Student: The target is the head-tail joining protein from Pararhodobacter: MTSVFDGMATRLAGVFGAPDILWLPEGLAPLTVPSIFRMVPVEMADETGEPVLGLAPVWRVPRNKDWARNPQRGDRIQLPDGRIYRLTWVQSSGSPAEDRFLHCALEEAT

The starting nanobody, numbered sequentially along its chain, is: QVQLQESGGGLVQAGGSLRLSCAASGRLLSNSIMGWFRQAPGKEREFVAAIIWSTGITNYADSVKGRFTISRDNAKNTVYLQMNSLKPEDTAVYYCAARNISGTYDTFDYWGQGTQVTVSS

Structure prediction before any mutation:
């Protein structure tokens, strides 16, 4: 019998040592998800509209077929240090070999 | 170990209000998520509200947003559910629940015995 823990253990092997990030899905109970948070470089506009490089928060999370649903725009996450972010966009990798992760764009939440 | 004791249930008319309390005993609540679930006869238990103890951040089921408020009192190790604008559809046994934040996808490990809330039309 395949349990939810078997699936989670397989995905966690791909993110060994990842911090426990809380996923706060709209309308559903919070979950703990070992996953990856990063600040990645992106092109932004300054006050005058000129392009500059900034840092944007992203969340990479292993897929789990046993969730009621996947993370989606509007959900929040809480980092181990207490910082809160909101999902603005969710994109899967786009190839079957890379389709094990969801890539979530984030914005700071208050 | 966390032990949970609910109180505050009862009978109330539609449109009324009721406040549930859940006293928690045990250590390490700072690493806990506390929540309320409910179960009506013949239905599956459903999530109502949760609060992350360390930060006070809350999350709600869509059916109760704007009407119910979860809160905590750190000094008393107590979680509250203020239920306003009650509807007959809110009739259920309400359960206080807790889980540790750490390293598992399991939802909630500790449960109270439940308190009945009945909303008459």
């Amino acid at each position: 019998m395949t349990s939810v823990f078997d699936g989670m253990a397989t995905r966690l092997a791909g993110v060994f040592g990842a911090p426990d990030i809380l996923w706060l899905p709209e309308g559903l109970a919070p979950l703990t998800v070992p996953s990856i948070f990063r600040m990645v470089p992106v092109e932004m506009a300054d006050e005058t509209g000129e392009p500059v490089l900034g840092l944007a928060p992203v969340w990479r999370v292993p897929r789990n077929k046993d969730w009621a649903r996947n993370p989606q725009r509007g959900d929040r996450i809480q980092l181990p240090d207490g910082r809160i972010y909101r999902l603005t966009w969710v994109q899967s990798s786009g190839s079957p070999a890379e389709d094990r992760f969801l890539h979530c764009a984030l914005e700071e939440a208050t | 170990q966390v032990q949970l004791q609910e109180s505050g249930g009862g009978l109330v008319q539609a449109g009324g209000s009721l406040r549930l309390s859940c006293a928690a005993s045990g250590r390490l609540l700072s690493n806990s998520i506390m929540g309320w679930f409910r179960q009506a006869p013949g239905k599956e238990r459903e999530f109502v509200a949760a609060i992350i103890w360390s930060t006070g951040i809350t999350n709600y089921a869509d059916s109760v947003k704007g009407r119910f408020t979860i809160s905590r009192d750190n000094a008393k190790n107590t979680v509250y559910l203020q239920m306003n604008s009650l509807k007959p559809e809110d009739t259920a046994v309400y359960y206080c629940a807790a889980r540790n934040i750490s390293g598992t996808y399991d939802t909630f490990d500790y449960w109270g015995q439940g308190t009945q809330v009945t909303v008459s039309s």

Every structure and binding effect here is computed rather than measured.

Is complex formation predicted to be favoured or disfavoured by Ser102→Ala in the binder's CDR3?

Tutor: Neither; it is essentially unaffected. Ser102 only grazes the target's Asp20 and Thr32, and alanine still grazes Asp20. The serine hydroxyl seems to contribute little, and the starting design remains our reference.

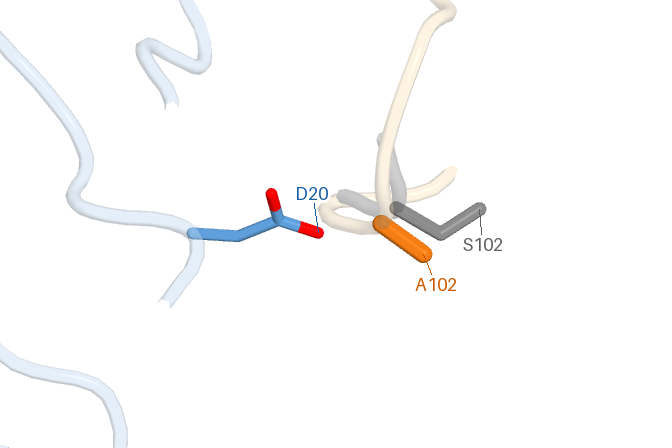
Ser102→Ala near the target's Asp20, with the old side chain in gray, the new one in orange and target residues in blue. Only one of the repeated predictions is pictured each time, with dashes for its possible hydrogen bonds; the text goes by what most predictions agree on, which may be fewer bonds.

Student: What is the predicted verdict on Ile57→Tyr in CDR2?

Tutor: Strongly detrimental. Ile57 rests against the target's Ile84, while tyrosine touches Leu24 and Arg76 as well. Those contacts don't explain the loss, though a rigid ring may fit here less comfortably than a compact branched chain.

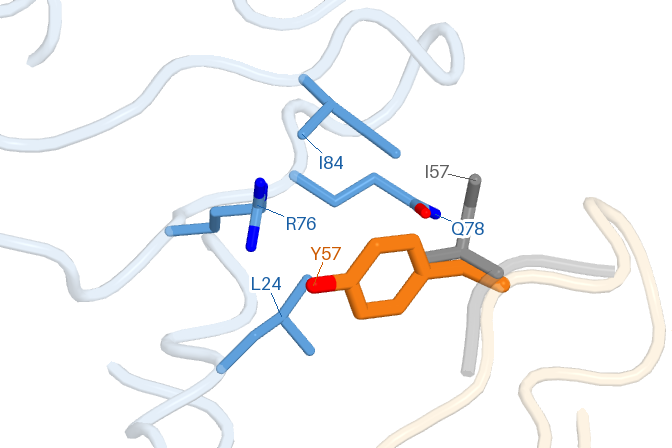
Ile57→Tyr beside the target's Leu24, Arg76, Gln78 and Ile84.

Student: Does Ile33→Ala in CDR1 raise, lower or preserve predicted binding?

Tutor: It lowers it sharply. Ile33 lies against the target's Leu22 and Pro30, and with alanine no reliable complex emerges. A lone methyl group is probably too short to cover that hydrophobic patch.

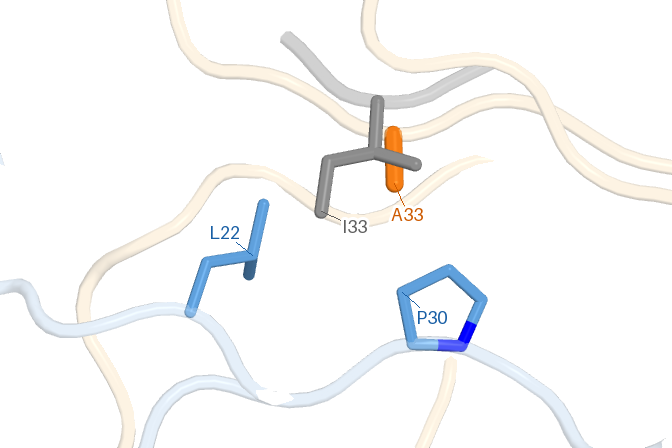
Ile33→Ala with the target's Leu22 and Pro30.

Student: Is binding expected to be worse or better with Asn59→Phe in CDR2?

Tutor: Much worse. Asn59 sits against the target's Leu24 and hydrogen-bonds to Arg76 and to the backbone of Pro25 and Leu28. The variant has no trustworthy pose. Phenylalanine can make none of those side-chain bonds, and it may crowd the target's loop too.

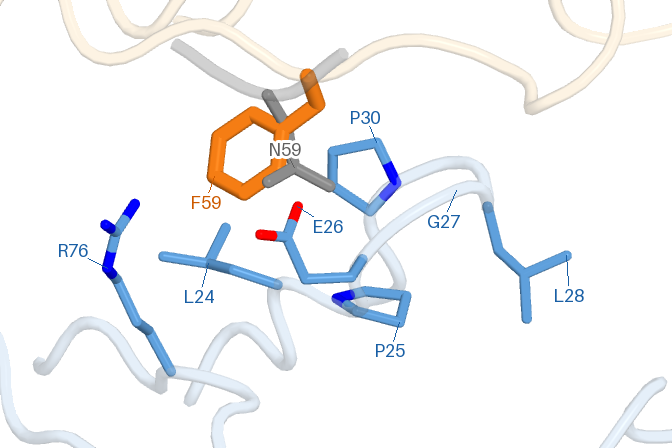
Asn59→Phe by the target's Leu24, Pro25, Leu28 and Arg76.

Student: Does Arg99→Leu in CDR3 damage binding in the model?

Tutor: It does; predicted binding suffers badly. Arg99 hydrogen-bonds to the target's Thr32, whereas leucine is shorter and has no polar tip. Its placement on the target is too uncertain to read new contacts from.

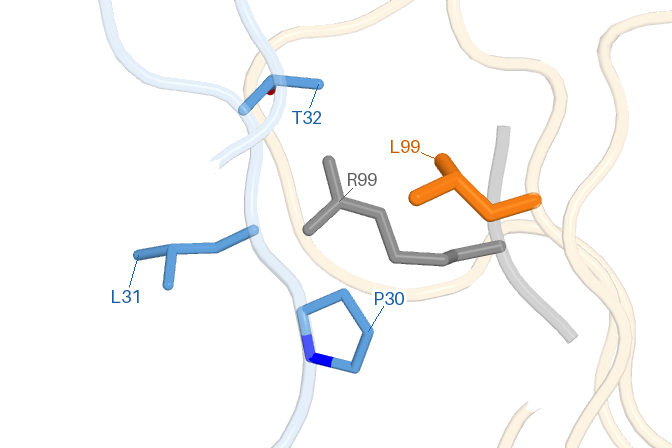
Arg99→Leu near the target's Pro30, Leu31 and Thr32.

Student: Do the predictions favour or disfavour complex formation with Asn59→Gly?

Tutor: They strongly disfavour it, again without a dependable pose. Glycine cannot crowd anything, so excess bulk cannot account for both results at this position. Both substitutions remove the amide, which suggests that its bonds to the target's loop and Arg76 are what matter.

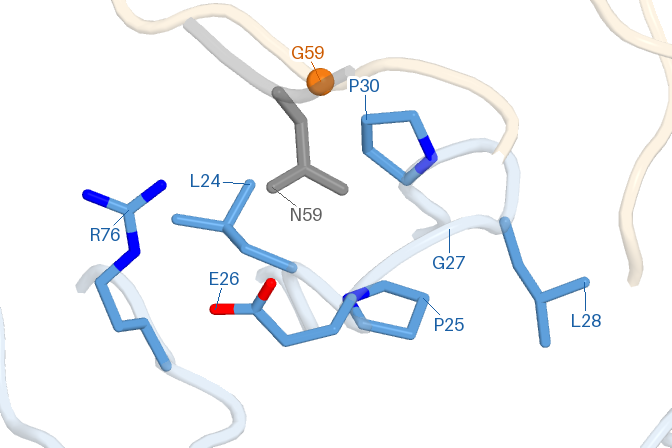
Asn59→Gly with the target's Leu24, Pro25, Leu28 and Arg76.

Student: And the verdict on Asp106→Asn in CDR3?

Tutor: Beneficial, by prediction. Asp106 has no lasting contact with the target, but asparagine settles against the target's Leu31 and Thr32 and hydrogen-bonds to the Thr32 backbone. The two side chains are nearly the same size. The neutral amide, however, can donate a hydrogen bond and is cheaper to bury than a carboxylate, which plausibly explains the gain. The Asn106 design becomes the reference.

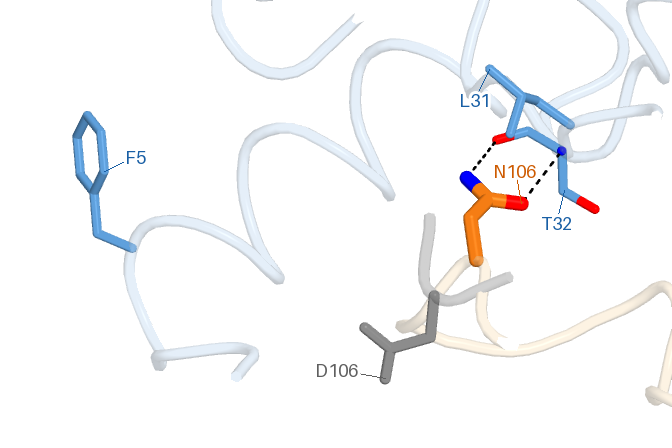
Asp106→Asn beside the target's Phe5, Leu31 and Thr32.

Student: On that reference, does Arg99→Tyr raise, lower or preserve binding?

Tutor: It is predicted to lower it greatly. Tyrosine keeps a hydrogen bond to the target's Thr32 and leans on that residue too. Elsewhere, the binder's Ile33 gains contact with the target's Leu22, and its Tyr105 with Val33. But the binder's Thr55 no longer nestles against Gln78, and its Ile101 loses both Leu22 and a backbone bond to Thr32. Bonding to Thr32 is apparently not enough; arginine's length and flexibility may let its neighbours sit properly.

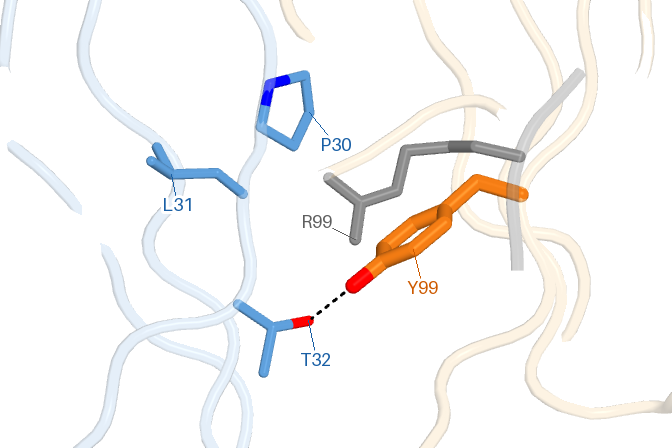
Arg99→Tyr with the target's Pro30, Leu31 and Thr32.

Student: Is modelled binding worse or better with Asn106→Tyr?

Tutor: Far worse. Asn106 fits against the target's Leu31 and Thr32, and tyrosine yields no convincing arrangement of the complex. A large ring probably cannot reproduce the short amide's bond to the Thr32 backbone.

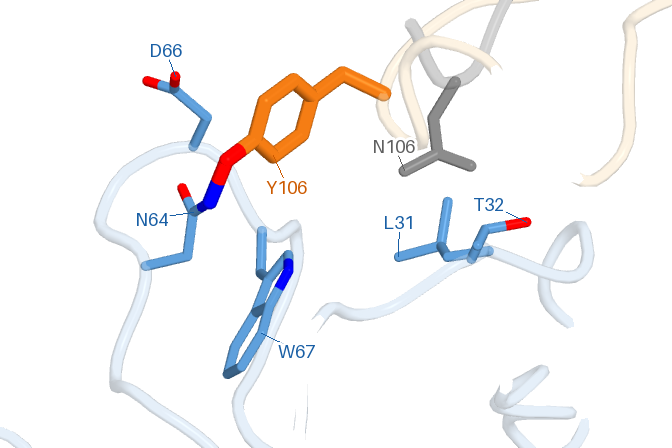
Asn106→Tyr near the target's Leu31, Thr32, Asn64, Asp66 and Trp67.

Student: Would Ile57→Phe damage binding?

Tutor: It would; predicted binding suffers. Like isoleucine, phenylalanine touches the target's Ile84, but the binder's framework residue Phe47 loses contact with the target's Pro30. Both aromatics fare worse than isoleucine here, so the ring itself, and not just tyrosine's hydroxyl, is the likely problem.

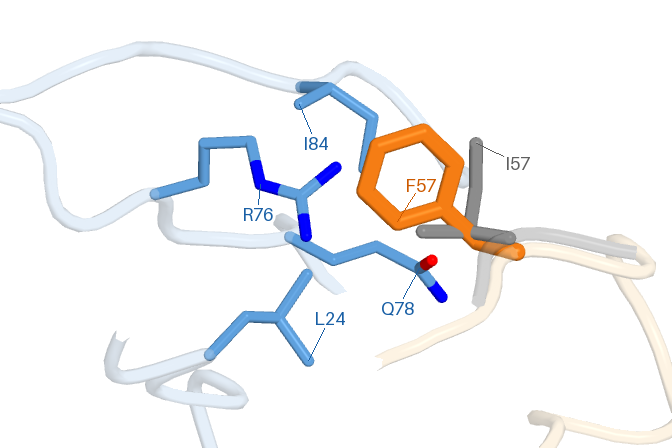
Ile57→Phe beside the target's Leu24, Arg76, Gln78 and Ile84.

Student: With Asn106 now present, is complex formation favoured or disfavoured by Arg99→Leu?

Tutor: Heavily disfavoured in the prediction. Leucine gives up the bond to the target's Thr32 and merely brushes Pro30 and Leu31. The binder's Ile101 and Asn106 also lose their bonds to Thr32, and its Tyr60 loses a backbone bond to Gly27. New contacts do not compensate: the binder's Ile33 meets Leu22, its Phe37 meets Ala29, and its Lys65 forms a salt bridge with the target's Glu26. Arg99 seems to support a network wider than its own bond.

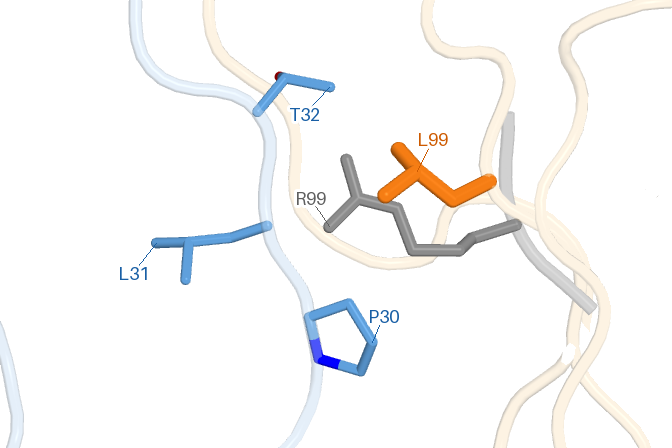
Arg99→Leu in the Asn106 design, with the target's Pro30, Leu31 and Thr32.

Student: What verdict does the model give on Tyr105→Lys in CDR3?

Tutor: Neutral. Neither side chain stays in contact with the target, so trading a ring for a positive charge appears to matter little. The reference keeps Tyr105.

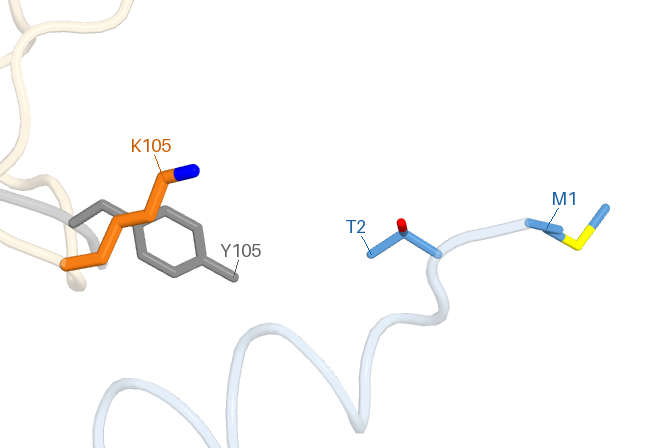
Tyr105→Lys with the target's Met1 and Thr2.

Student: Next door, does Thr104→Leu raise, lower or preserve predicted binding?

Tutor: It roughly preserves it. Threonine has no stable partner on the target, and leucine finds none. Extra hydrophobic surface presumably earns nothing unless it is buried, and Thr104 stays.

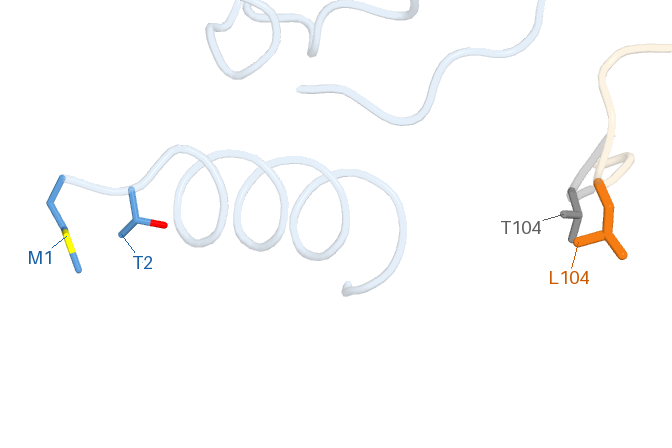
Thr104→Leu with the target's Met1 and Thr2.

Student: Is binding predicted to be worse or better with Ile52→Trp in CDR2?

Tutor: Much worse. Ile52 tucks against the target's Leu22, Leu24 and Gln78, while the tryptophan variant cannot be placed with confidence. The indole is probably too large for a spot that isoleucine already fills.

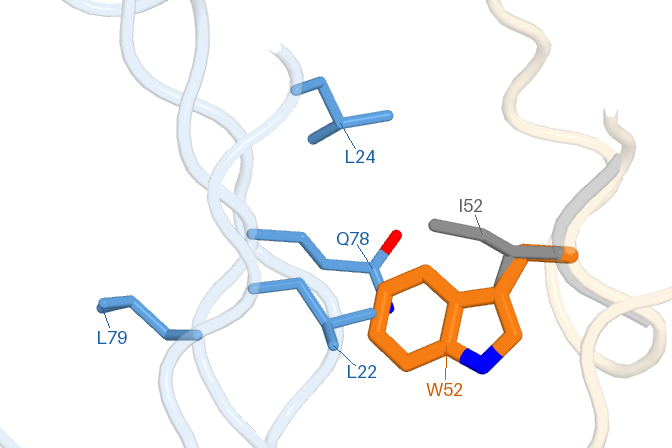
Ile52→Trp laid onto the earlier design's pose, with the target's Leu22, Leu24, Gln78 and Leu79.

Student: Does Ile101→Ser in CDR3 damage binding?

Tutor: It does; binding is expected to suffer. Ile101 presses on the target's Leu22, and its backbone hydrogen-bonds to Thr32. Serine holds neither contact, although the binder's Ile52 picks up the target's Pro30. Since serine has the same backbone atoms, the hydrophobic side chain may be what positions the loop for that bond.

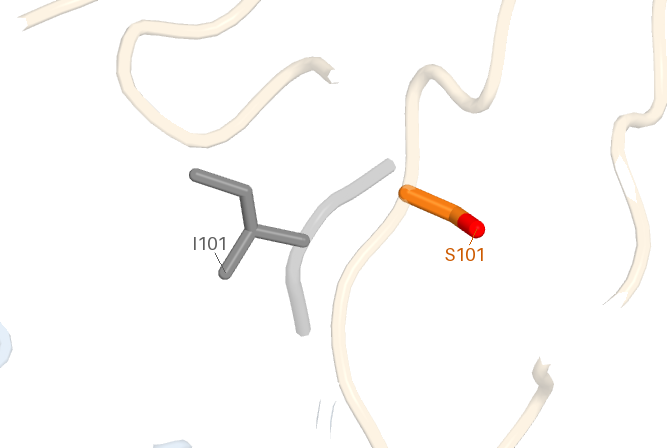
Ile101→Ser, with the old binder laid onto the new pose and no target residue near enough to draw.

Student: Is complex formation favoured or disfavoured by Tyr105→Arg?

Tutor: Neither; the prediction hardly moves. Arginine, like tyrosine and lysine, makes no persistent contact with the target, so the reference is unchanged.

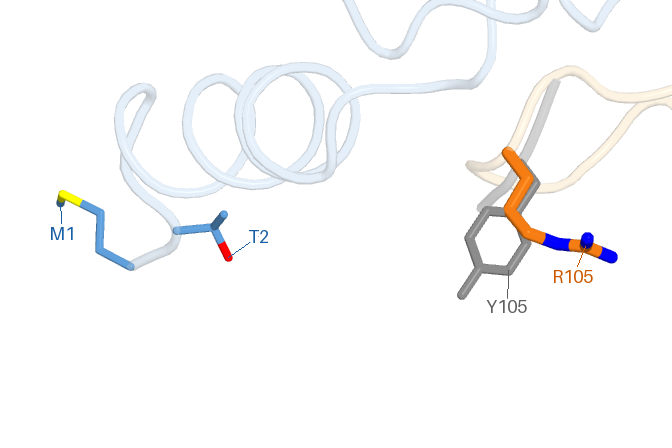
Tyr105→Arg with the target's Met1 and Thr2.

Student: Your verdict on Thr104→Gln?

Tutor: Predicted to be neutral. Glutamine is longer than threonine but still forms no lasting contact with the target. Polar and hydrophobic replacements behave alike here, and we keep threonine.

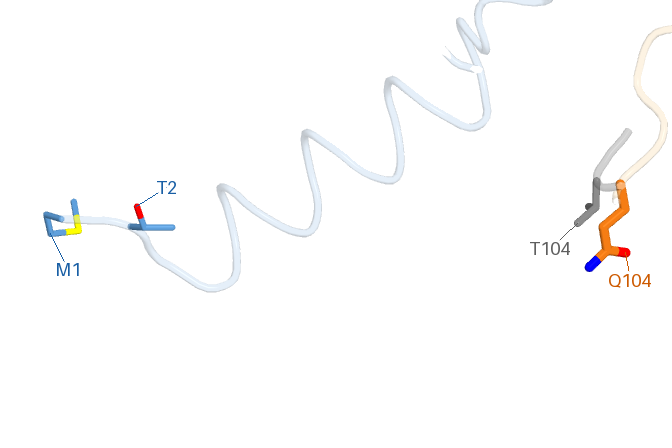
Thr104→Gln with the target's Met1 and Thr2.

Student: Does Ser102→His raise, lower or preserve binding?

Tutor: It raises predicted binding. Where serine only skims the target's Asp20, histidine lies against it and forms a hydrogen bond. Its imidazole reaches farther and can donate to a carboxylate. That fits the neutral alanine step: small residues seem to leave this partner largely unused. His102 joins Asn106 in the reference.

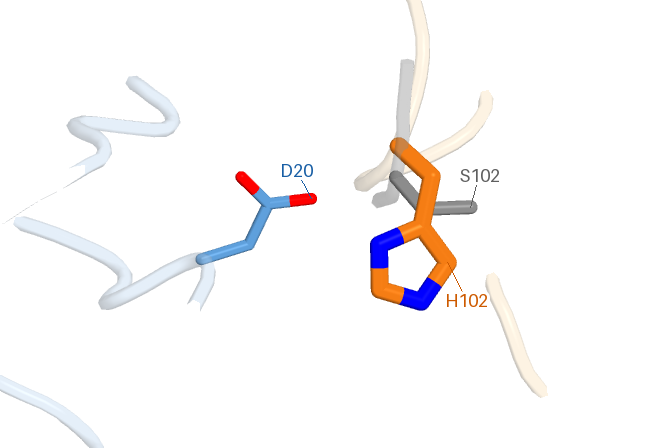
Ser102→His beside the target's Asp20.

Student: Is binding worse or better with Phe108→Met in CDR3?

Tutor: Far worse, as modelled. Phe108 only just reaches the target's Ala29, and methionine has no steady contact, yet the whole pose shifts. The binder's His102 loses its bond and packing with Asp20, and its Ile52 trades the target's Gln78 for Pro30. So faint a direct contact hardly explains this; the ring may instead brace CDR3 from within the nanobody.

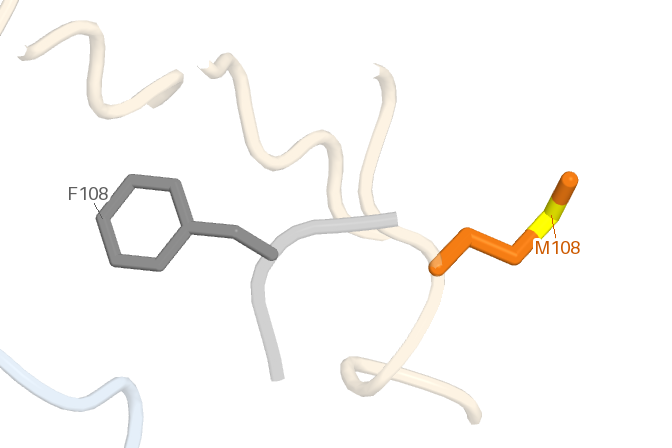
Phe108→Met, with the old binder laid onto the new pose and no target residue close enough to show.

Student: Which design comes out best overall?

Tutor: The one carrying Ser102→His/Asp106→Asn. It has a confidently modelled interface and is predicted to bind far better than the start. Its sequence is: QVQLQESGGGLVQAGGSLRLSCAASGRLLSNSIMGWFRQAPGKEREFVAAIIWSTGITNYADSVKGRFTISRDNAKNTVYLQMNSLKPEDTAVYYCAARNIHGTYNTFDYWGQGTQVTVSS

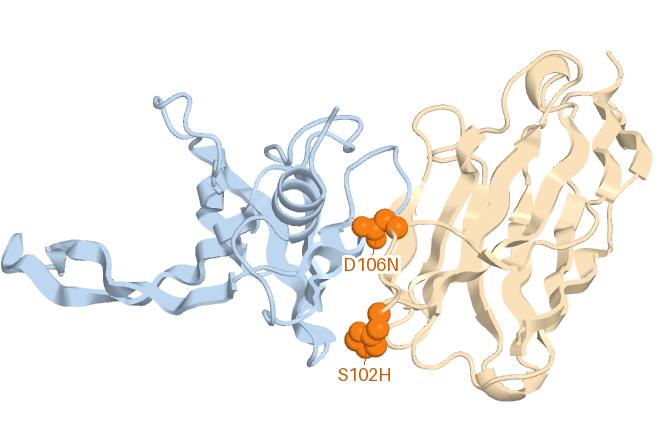
The whole final complex, with the target in pale blue, the binder in pale orange and the side chains that differ from the start as orange spheres.

Student: What does this target want from a binder?

Tutor: The predictions favour branched hydrophobic side chains over its nonpolar surface: the binder's Ile33 on the target's Pro30, Ile52 on Leu22 and Leu24, Ile101 on Leu22, and Ile57 on Ile84, with Leu24 and Arg76 also touching it in the final model. The binder's Phe47, Ala50, Thr55, Thr58 and Tyr60 add contacts, though no step tests them.

They also favour well-placed polar groups. The binder's Asn59 ties the target's loop backbone to Arg76, its Arg99 and Asn106 converge on Thr32, and its His102 reaches Asp20. Binder positions 104 and 105 tolerate the substitutions tried, without benefit.

In the binder, the predictions argue against aromatic rings at 52, 57, 59, 99 and 106, against shrinking 33, 59 or 101, and against leucine at 99. They prefer an amide to an acid at 106, and they favour keeping Phe108, however little of the target it touches.